# Shaping a nanobody against LsrG

The target was the autoinducer 2-degrading protein LsrG from Thalassoglobus.

Target sequence: MFIVTVNFKAKPDKIEEFREAILFQAKSSRDNEAGCQQFDVVISQDDPSRFFVYEIYDDAAAFEVHKNSPHSAITGERVPDLIEERDLQIWTKIDG

Starting nanobody, numbered sequentially along the chain: QVKLEESGGGLVQAGGSLRLSCAASGSTISSFIVGWFRQAPGKEREFVADISSSGIFIYYADSVKGRFTIYRDNYKNTVYLQMNSLKPEDTAVYYCNALHLYTLEKYWGQGTQVTVSS

The two are predicted to dock like this:
Amino acid sequence: MFIVTVNFKAKPDKIEEFREAILFQAKSSRDNEAGCQQFDVVISQDDPSRFFVYEIYDDAAAFEVHKNSPHSAITGERVPDLIEERDLQIWTKIDG
Amino acid sequence: QVKLEESGGGLVQAGGSLRLSCAASGSTISSFIVGWFRQAPGKEREFVADISSSGIFIYYADSVKGRFTIYRDNYKNTVYLQMNSLKPEDTAVYYCNALHLYTLEKYWGQGTQVTVSS
Repeated sequence: MFIVTVNFKAKPDKIEEFREAILFQAKSSRDNEAGCQQFDVVISQDDPSRFFVYEIYDDAAAFEVHKNSPHSAITGERVPDLIEERDLQIWTKIDG
Repeated sequence: QVKLEESGGGLVQAGGSLRLSCAASGSTISSFIVGWFRQAPGKEREFVADISSSGIFIYYADSVKGRFTIYRDNYKNTVYLQMNSLKPEDTAVYYCNALHLYTLEKYWGQGTQVTVSS
């Protein structure tokens, strides 16, 4: 399994637009990518501008499909203007 | 309780047009990301189109791009799918689907039949 985590900090005045964008992305990936096993979006209980995204793909090739998807391009044009911070990390699942 | 009701299906000749409606009750549609899916007999359900709550993000399946248009009218609490240049392969039951932005609850309508004759 190919696991991706992303921490976002949305700009204070853009939290609602970012929420819309990331939830649209999550729904589109779950609906349209055969290699997307899971795409979860959660928000911090302490800071409403902080989002954590947990993504599971079949393999690295499935993640490449995700990155090159038209729905990813649609949201990717807007997201940089909505956020202050983005930290993406890639993991390998070792149990389960 | 939120309910989604599709309407506007029917029998149409190839090359014709239909407009499907997905009307919400029990909550405002403005809080939802709404999509259309379709399922032909003996086939898996397939994605048709999505529209975000504000209407800023819109995505179409390749098979319908340029022929179908998804749009919303929040005053009427309804999302529409305008289907032009219909083909026999567009024959299916069409379902609307909604994801609530804040509760994250998901809803499906019961479907509307579209039949395109040659």

All structures and outcomes here were computed with a structural model and have not been verified by experiment.

## CDR2 beside target F24

The first candidate carried F57N and ranked far lower than the starting design. In the binder's CDR2, F57 had rested against target A21, F24, I74, T75 and R78, bridging two helical stretches. With asparagine, the complex could not be placed reliably. A small polar amide was probably a poor match for this largely hydrophobic patch.

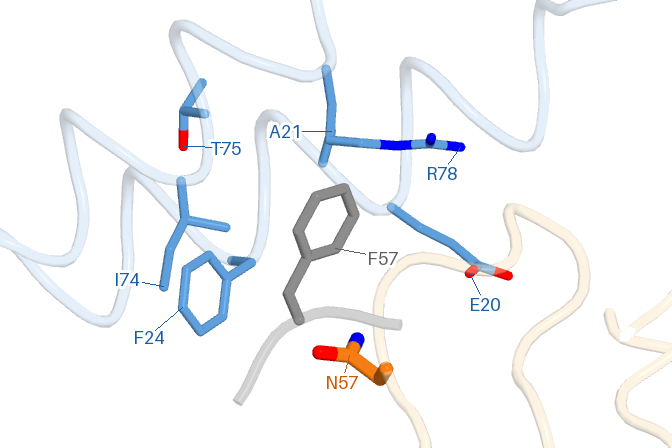
F57N, with the old side chain in gray, the new one in orange, and target E20, A21, F24, I74, T75 and R78 in blue. Only one of the repeated predictions is pictured each time, with dashes for its possible hydrogen bonds; only those that persist from model to model count as bonds in the text.

F57L, at the same position, ranked higher and became the best design so far. Leucine kept the contacts with target A21, F24 and I74 while giving up T75 and R78. Taken with the asparagine result, this suggested that the site needed hydrophobic character but not an aromatic ring.

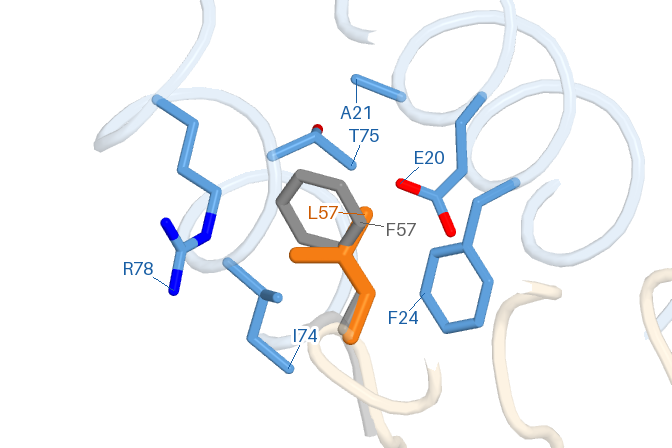
F57L among target E20, A21, F24, I74, T75 and R78.

Adding S52N to that design gave a candidate that ranked far lower. This CDR2 serine had hydrogen-bonded to target E20 while tucked against both E20 and F24. Asparagine can also donate hydrogen bonds, yet it yielded no dependable pose, perhaps because the space was too tight.

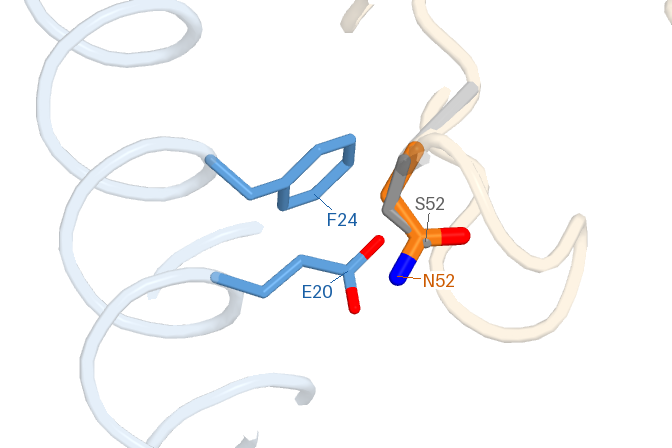
S52N beside target E20 and F24.

## The margins of CDR3 and CDR1

The CDR3 charge reversal K106E ranked higher and was carried forward with F57L. The lysine had sat near target R30, so the mutation plausibly relieved a repulsion. The contacts told a mixed story, however: the glutamate lay near another like charge, target D31, and binder D50 lost its salt bridge to target K27.

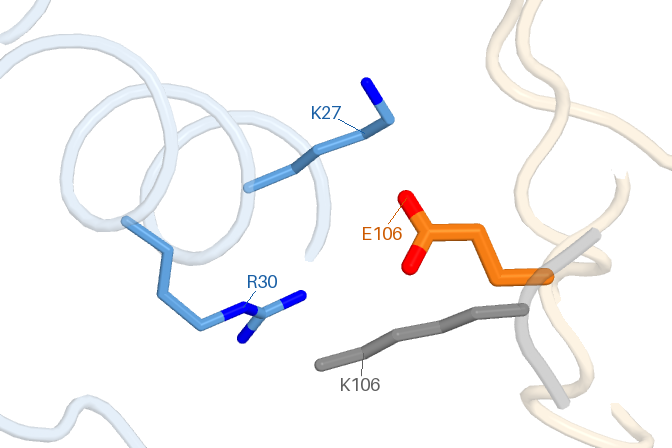
K106E with target K27 and R30.

A candidate pairing F32Y in CDR1 with H100N in CDR3 ranked lower. Neither position touched the target consistently, before or after. Elsewhere, binder I56 lost contact with target R78, and the binder's D50 salt bridge returned. These contacts offered no clear explanation for the drop.

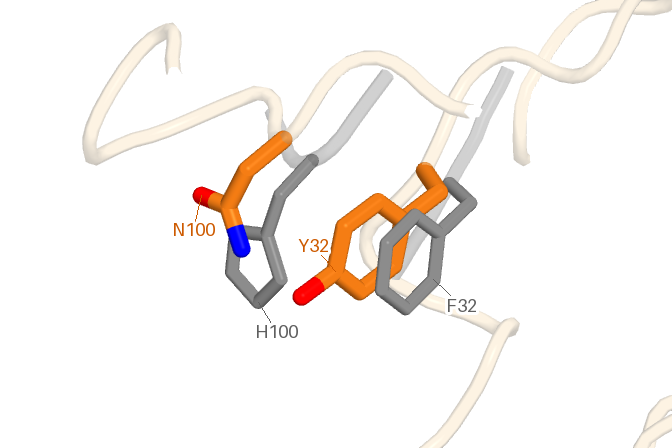
F32Y and H100N, with no target residue near enough to be drawn.

## The loops around target E20

Together, S53E in CDR2 and L101F in CDR3 ranked far lower. Phenylalanine preserved the leucine's backbone hydrogen bond to target R19 and its contact with target L23. At position 53, the backbone and side-chain hydrogen bonds to target E20 disappeared, leaving one acid against another. That repulsion seemed the likelier cause, although the mutations were not tested apart.

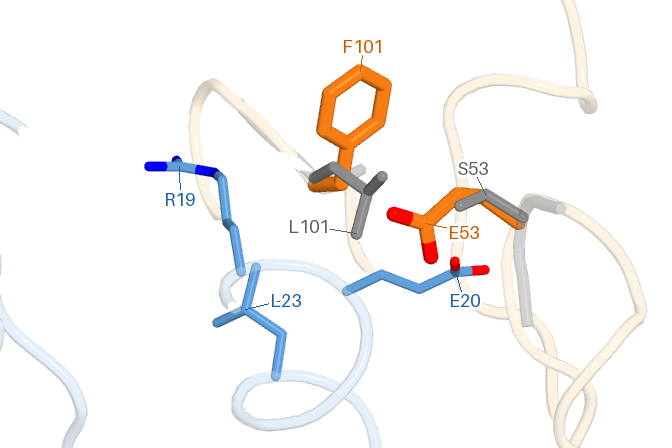
S53E and L101F with target R19, E20 and L23.

S54G, one residue further along CDR2, also ranked far lower. Glycine retained the backbone hydrogen bond to target E20 but had no hydroxyl for the side-chain bond, and binder L101 came away from target L23. New contacts from binder D50 and Y59 did not compensate. The hydroxyl probably helped hold the target's carboxylate, and glycine may also have loosened the loop.

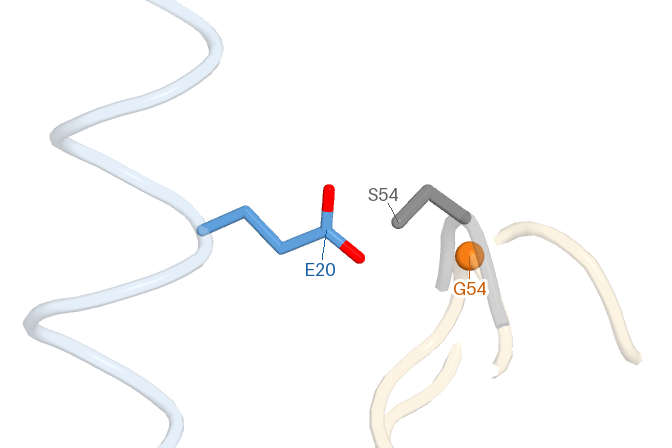
S54G next to target E20.

## The surface over target L23, F24 and K27

With Y59R in CDR2 and L104F in CDR3, the next candidate ranked far lower. Binder Y59 had lain against target F24, P70, H71 and I74, and binder L104 against target L23. No trustworthy arrangement emerged for the pair. A charge on the tyrosine's mostly nonpolar patch, extra bulk at 104, or both could have been responsible.

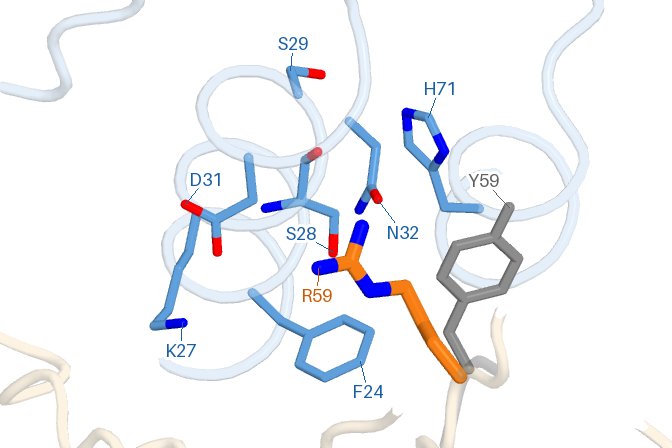
Y59R laid onto the earlier design's pose, with target F24, K27, S28, S29, D31, N32 and H71.

The combination of I51V in CDR2 and L99I in CDR3 ranked lower. Position 51 still only grazed target F24, and position 99 still leaned on target K27. The charge contacts even looked more favorable, with binder D50 regaining its salt bridge and binder E106 no longer near target D31. The contacts did not account for this result.

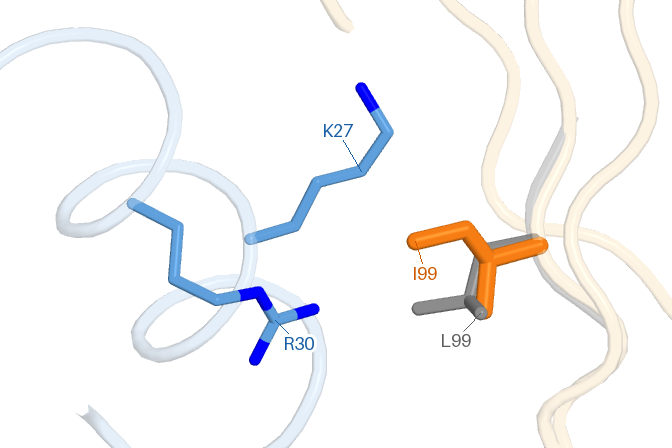
L99I near target K27 and R30.

## Along CDR2

S53P with I56A ranked higher, and both CDR2 mutations joined the best design so far. Proline traded the serine's hydrogen bonds to target E20 for simple packing. Alanine only brushed target E20 and R78, whereas isoleucine had rested on R78. Binder L57 lost a contact with R78 too, while binder L101 reached target E20 and the binder's D50 salt bridge re-formed. Proline may have steadied the turn, but neither mutation could be credited alone.

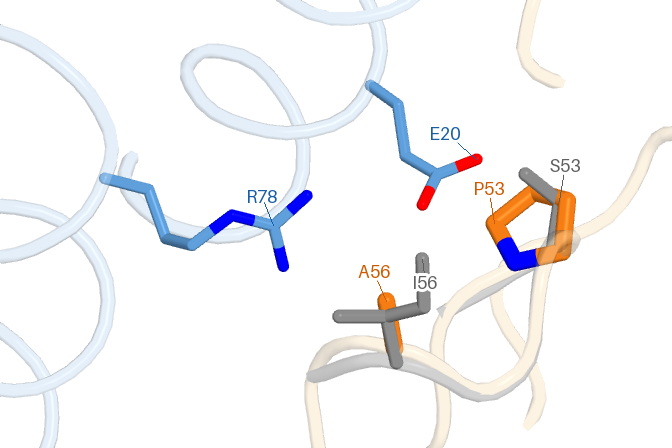
S53P and I56A with target E20 and R78.

On this new background, Y59H ranked far lower. Of the tyrosine's contacts with target F24, P70, H71 and I74, histidine kept only H71. The nanobody also shifted, and its D50 salt bridge broke. The smaller, more polar ring apparently could not span the same patch.

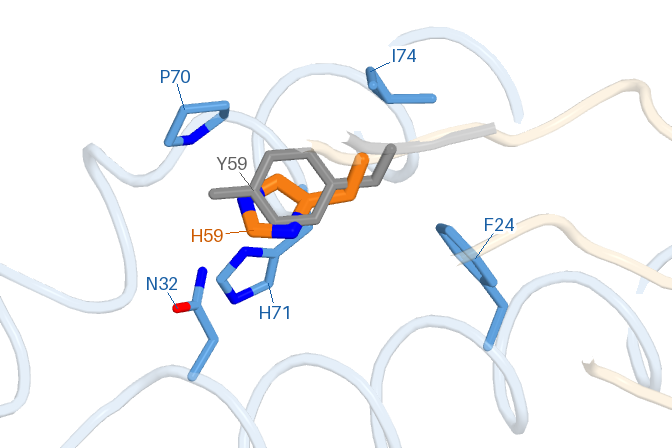
Y59H among target F24, N32, P70, H71 and I74.

## Facing target K27, R19 and E16

D50K in CDR2, made alongside L101V in CDR3, ranked far lower. The aspartate had touched target F24 and paired with target K27, despite lying near target D31. The leucine had contacted target E20 and L23, with a backbone hydrogen bond to target R19. The candidate found no convincing pose. Setting lysine against lysine was a plausible cause, though the shorter valine may have contributed.

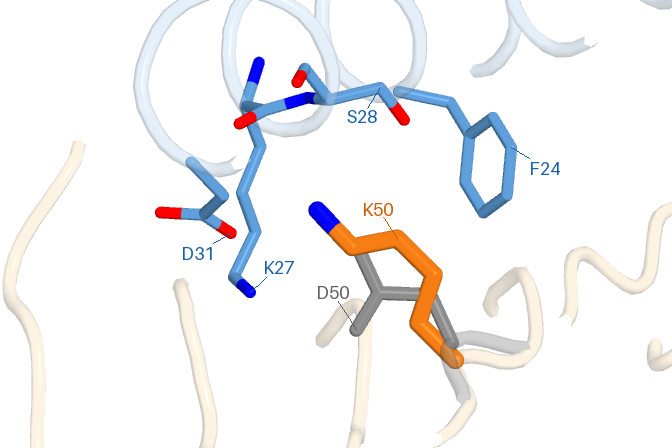
D50K laid onto the earlier design's pose, with target F24, K27, S28 and D31.

Removing a CDR3 side chain with Y102G left the candidate ranked lower. The tyrosine had hydrogen-bonded to target E16 and lain against both E16 and R19, whereas glycine scarcely reached R19. The ring and hydroxyl therefore appeared useful, though the penalty was milder than for changing binder Y59.

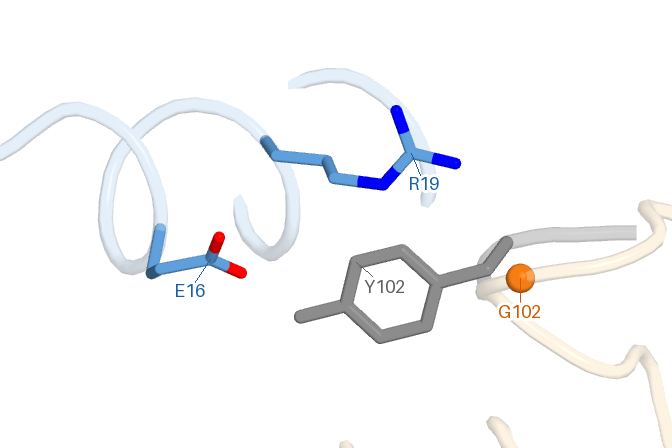
Y102G beside target E16 and R19.

## The CDR2 turn

The candidate with P53R ranked far lower than the best design so far. Arginine recovered a backbone hydrogen bond to target E20, but neither it nor binder L101 packed against that residue any longer. No salt bridge formed despite the opposite charges. The shape of the turn seemed to matter more here than a complementary charge.

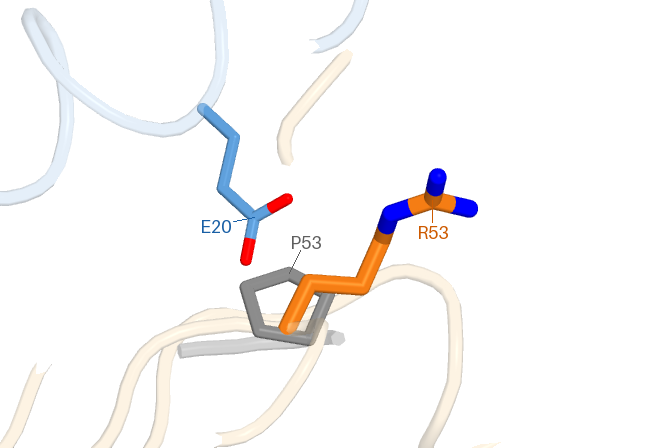
P53R next to target E20.

S54D likewise ranked far lower. The serine had bonded to target E20 through both backbone and side chain, and with aspartate the nanobody's placement became uncertain. A carboxylate would be expected to repel E20. Like glycine earlier, it also lacked the donor hydroxyl, a likely common cause.

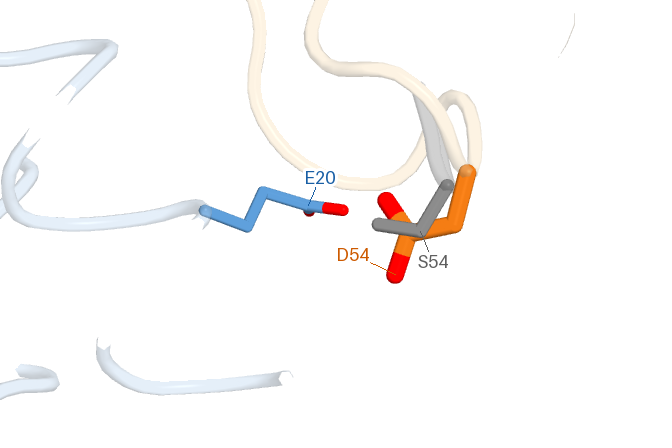
S54D laid onto the earlier design's pose, with target E20.

With S52L, the design again ranked far lower. Leucine might have suited target F24, but it could not replace the serine's hydrogen bond to target E20, and no reliable pose resulted. Since polar asparagine had fared similarly, size was probably a constraint at this position.

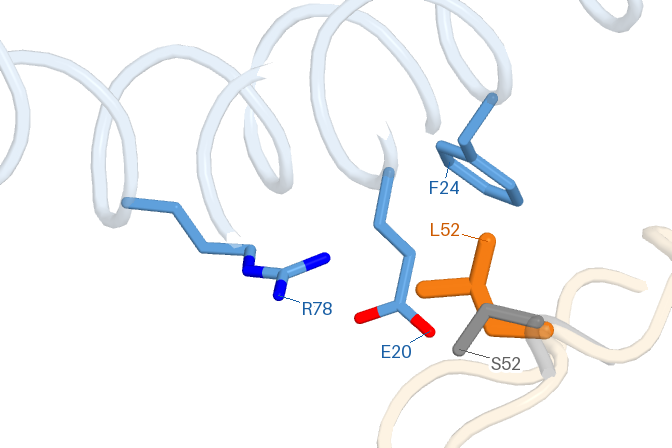
S52L with target E20, F24 and R78.

## CDR1 and CDR3 near target K27

In CDR1, I33M ranked far lower. Methionine touched the same target residues as isoleucine, L23, F24 and K27, and binder Y59 and Y102 even gained contacts. Those changes left the drop unexplained, although the stiffer, branched isoleucine may have fitted more snugly.

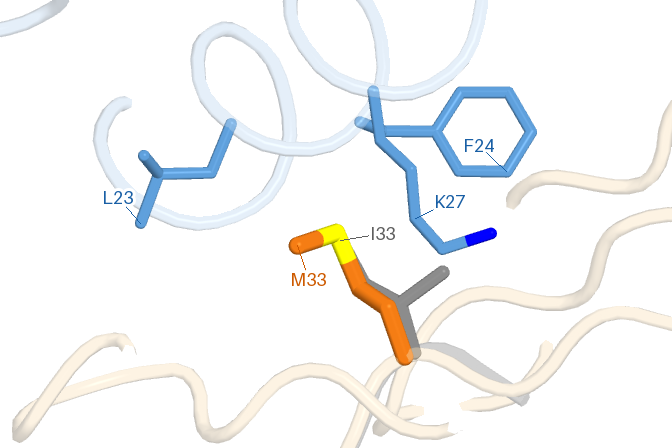
I33M against target L23, F24 and K27.

E106Q in CDR3 ranked about level with the best design so far and was not kept. Both side chains only skimmed target K27, and elsewhere binder L57 picked up target R78. Because a neutral amide served about as well as the acid, the earlier gain at 106 probably came from removing the lysine.

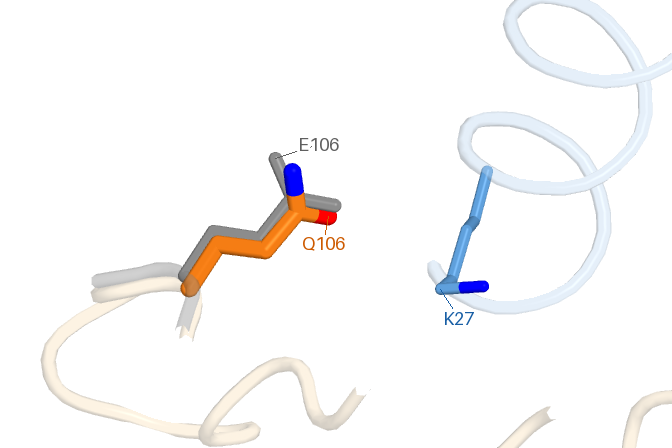
E106Q near target K27.

## The whole interface

The best design overall carried S53P, I56A, F57L and K106E. It ranked far higher than the start, and its interface was predicted with moderate confidence.

Final sequence: QVKLEESGGGLVQAGGSLRLSCAASGSTISSFIVGWFRQAPGKEREFVADISPSGALIYYADSVKGRFTIYRDNYKNTVYLQMNSLKPEDTAVYYCNALHLYTLEEYWGQGTQVTVSS

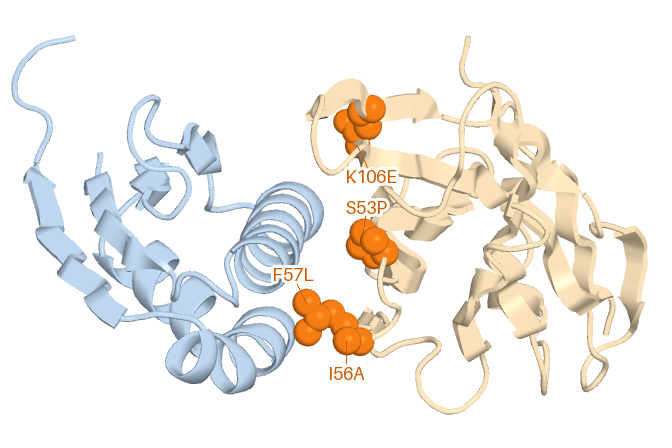
The final complex, with the target in pale blue, the binder in pale orange and the side chains that differ from the start as orange spheres.

The predictions favored a binder that covered target F24 and its neighbors with well-fitted, largely hydrophobic side chains: isoleucine at 33, leucine at 57 and tyrosine at 59. Around target E20, they favored small hydrogen-bond donors, the serines at 52 and 54, with proline between them when accompanied by alanine at 56.

In the binder's CDR3, Y102 was preferred to glycine against target E16 and R19, and position 106 did best with glutamate or glutamine. Binder L99, L101 and L104 supplied further packing. Binder D50 paired with target K27, though that salt bridge came and went without tracking the ranking. Binder F37, F47 and N97 also met the target but were never varied.

The predictions argued against a polar amide at 57, histidine at 59, methionine at 33, larger residues at 52, long charged ones at 53, and loss of the hydroxyl at 54. They also suggested keeping acids away from target E20 and positive charges away from target K27 and R30.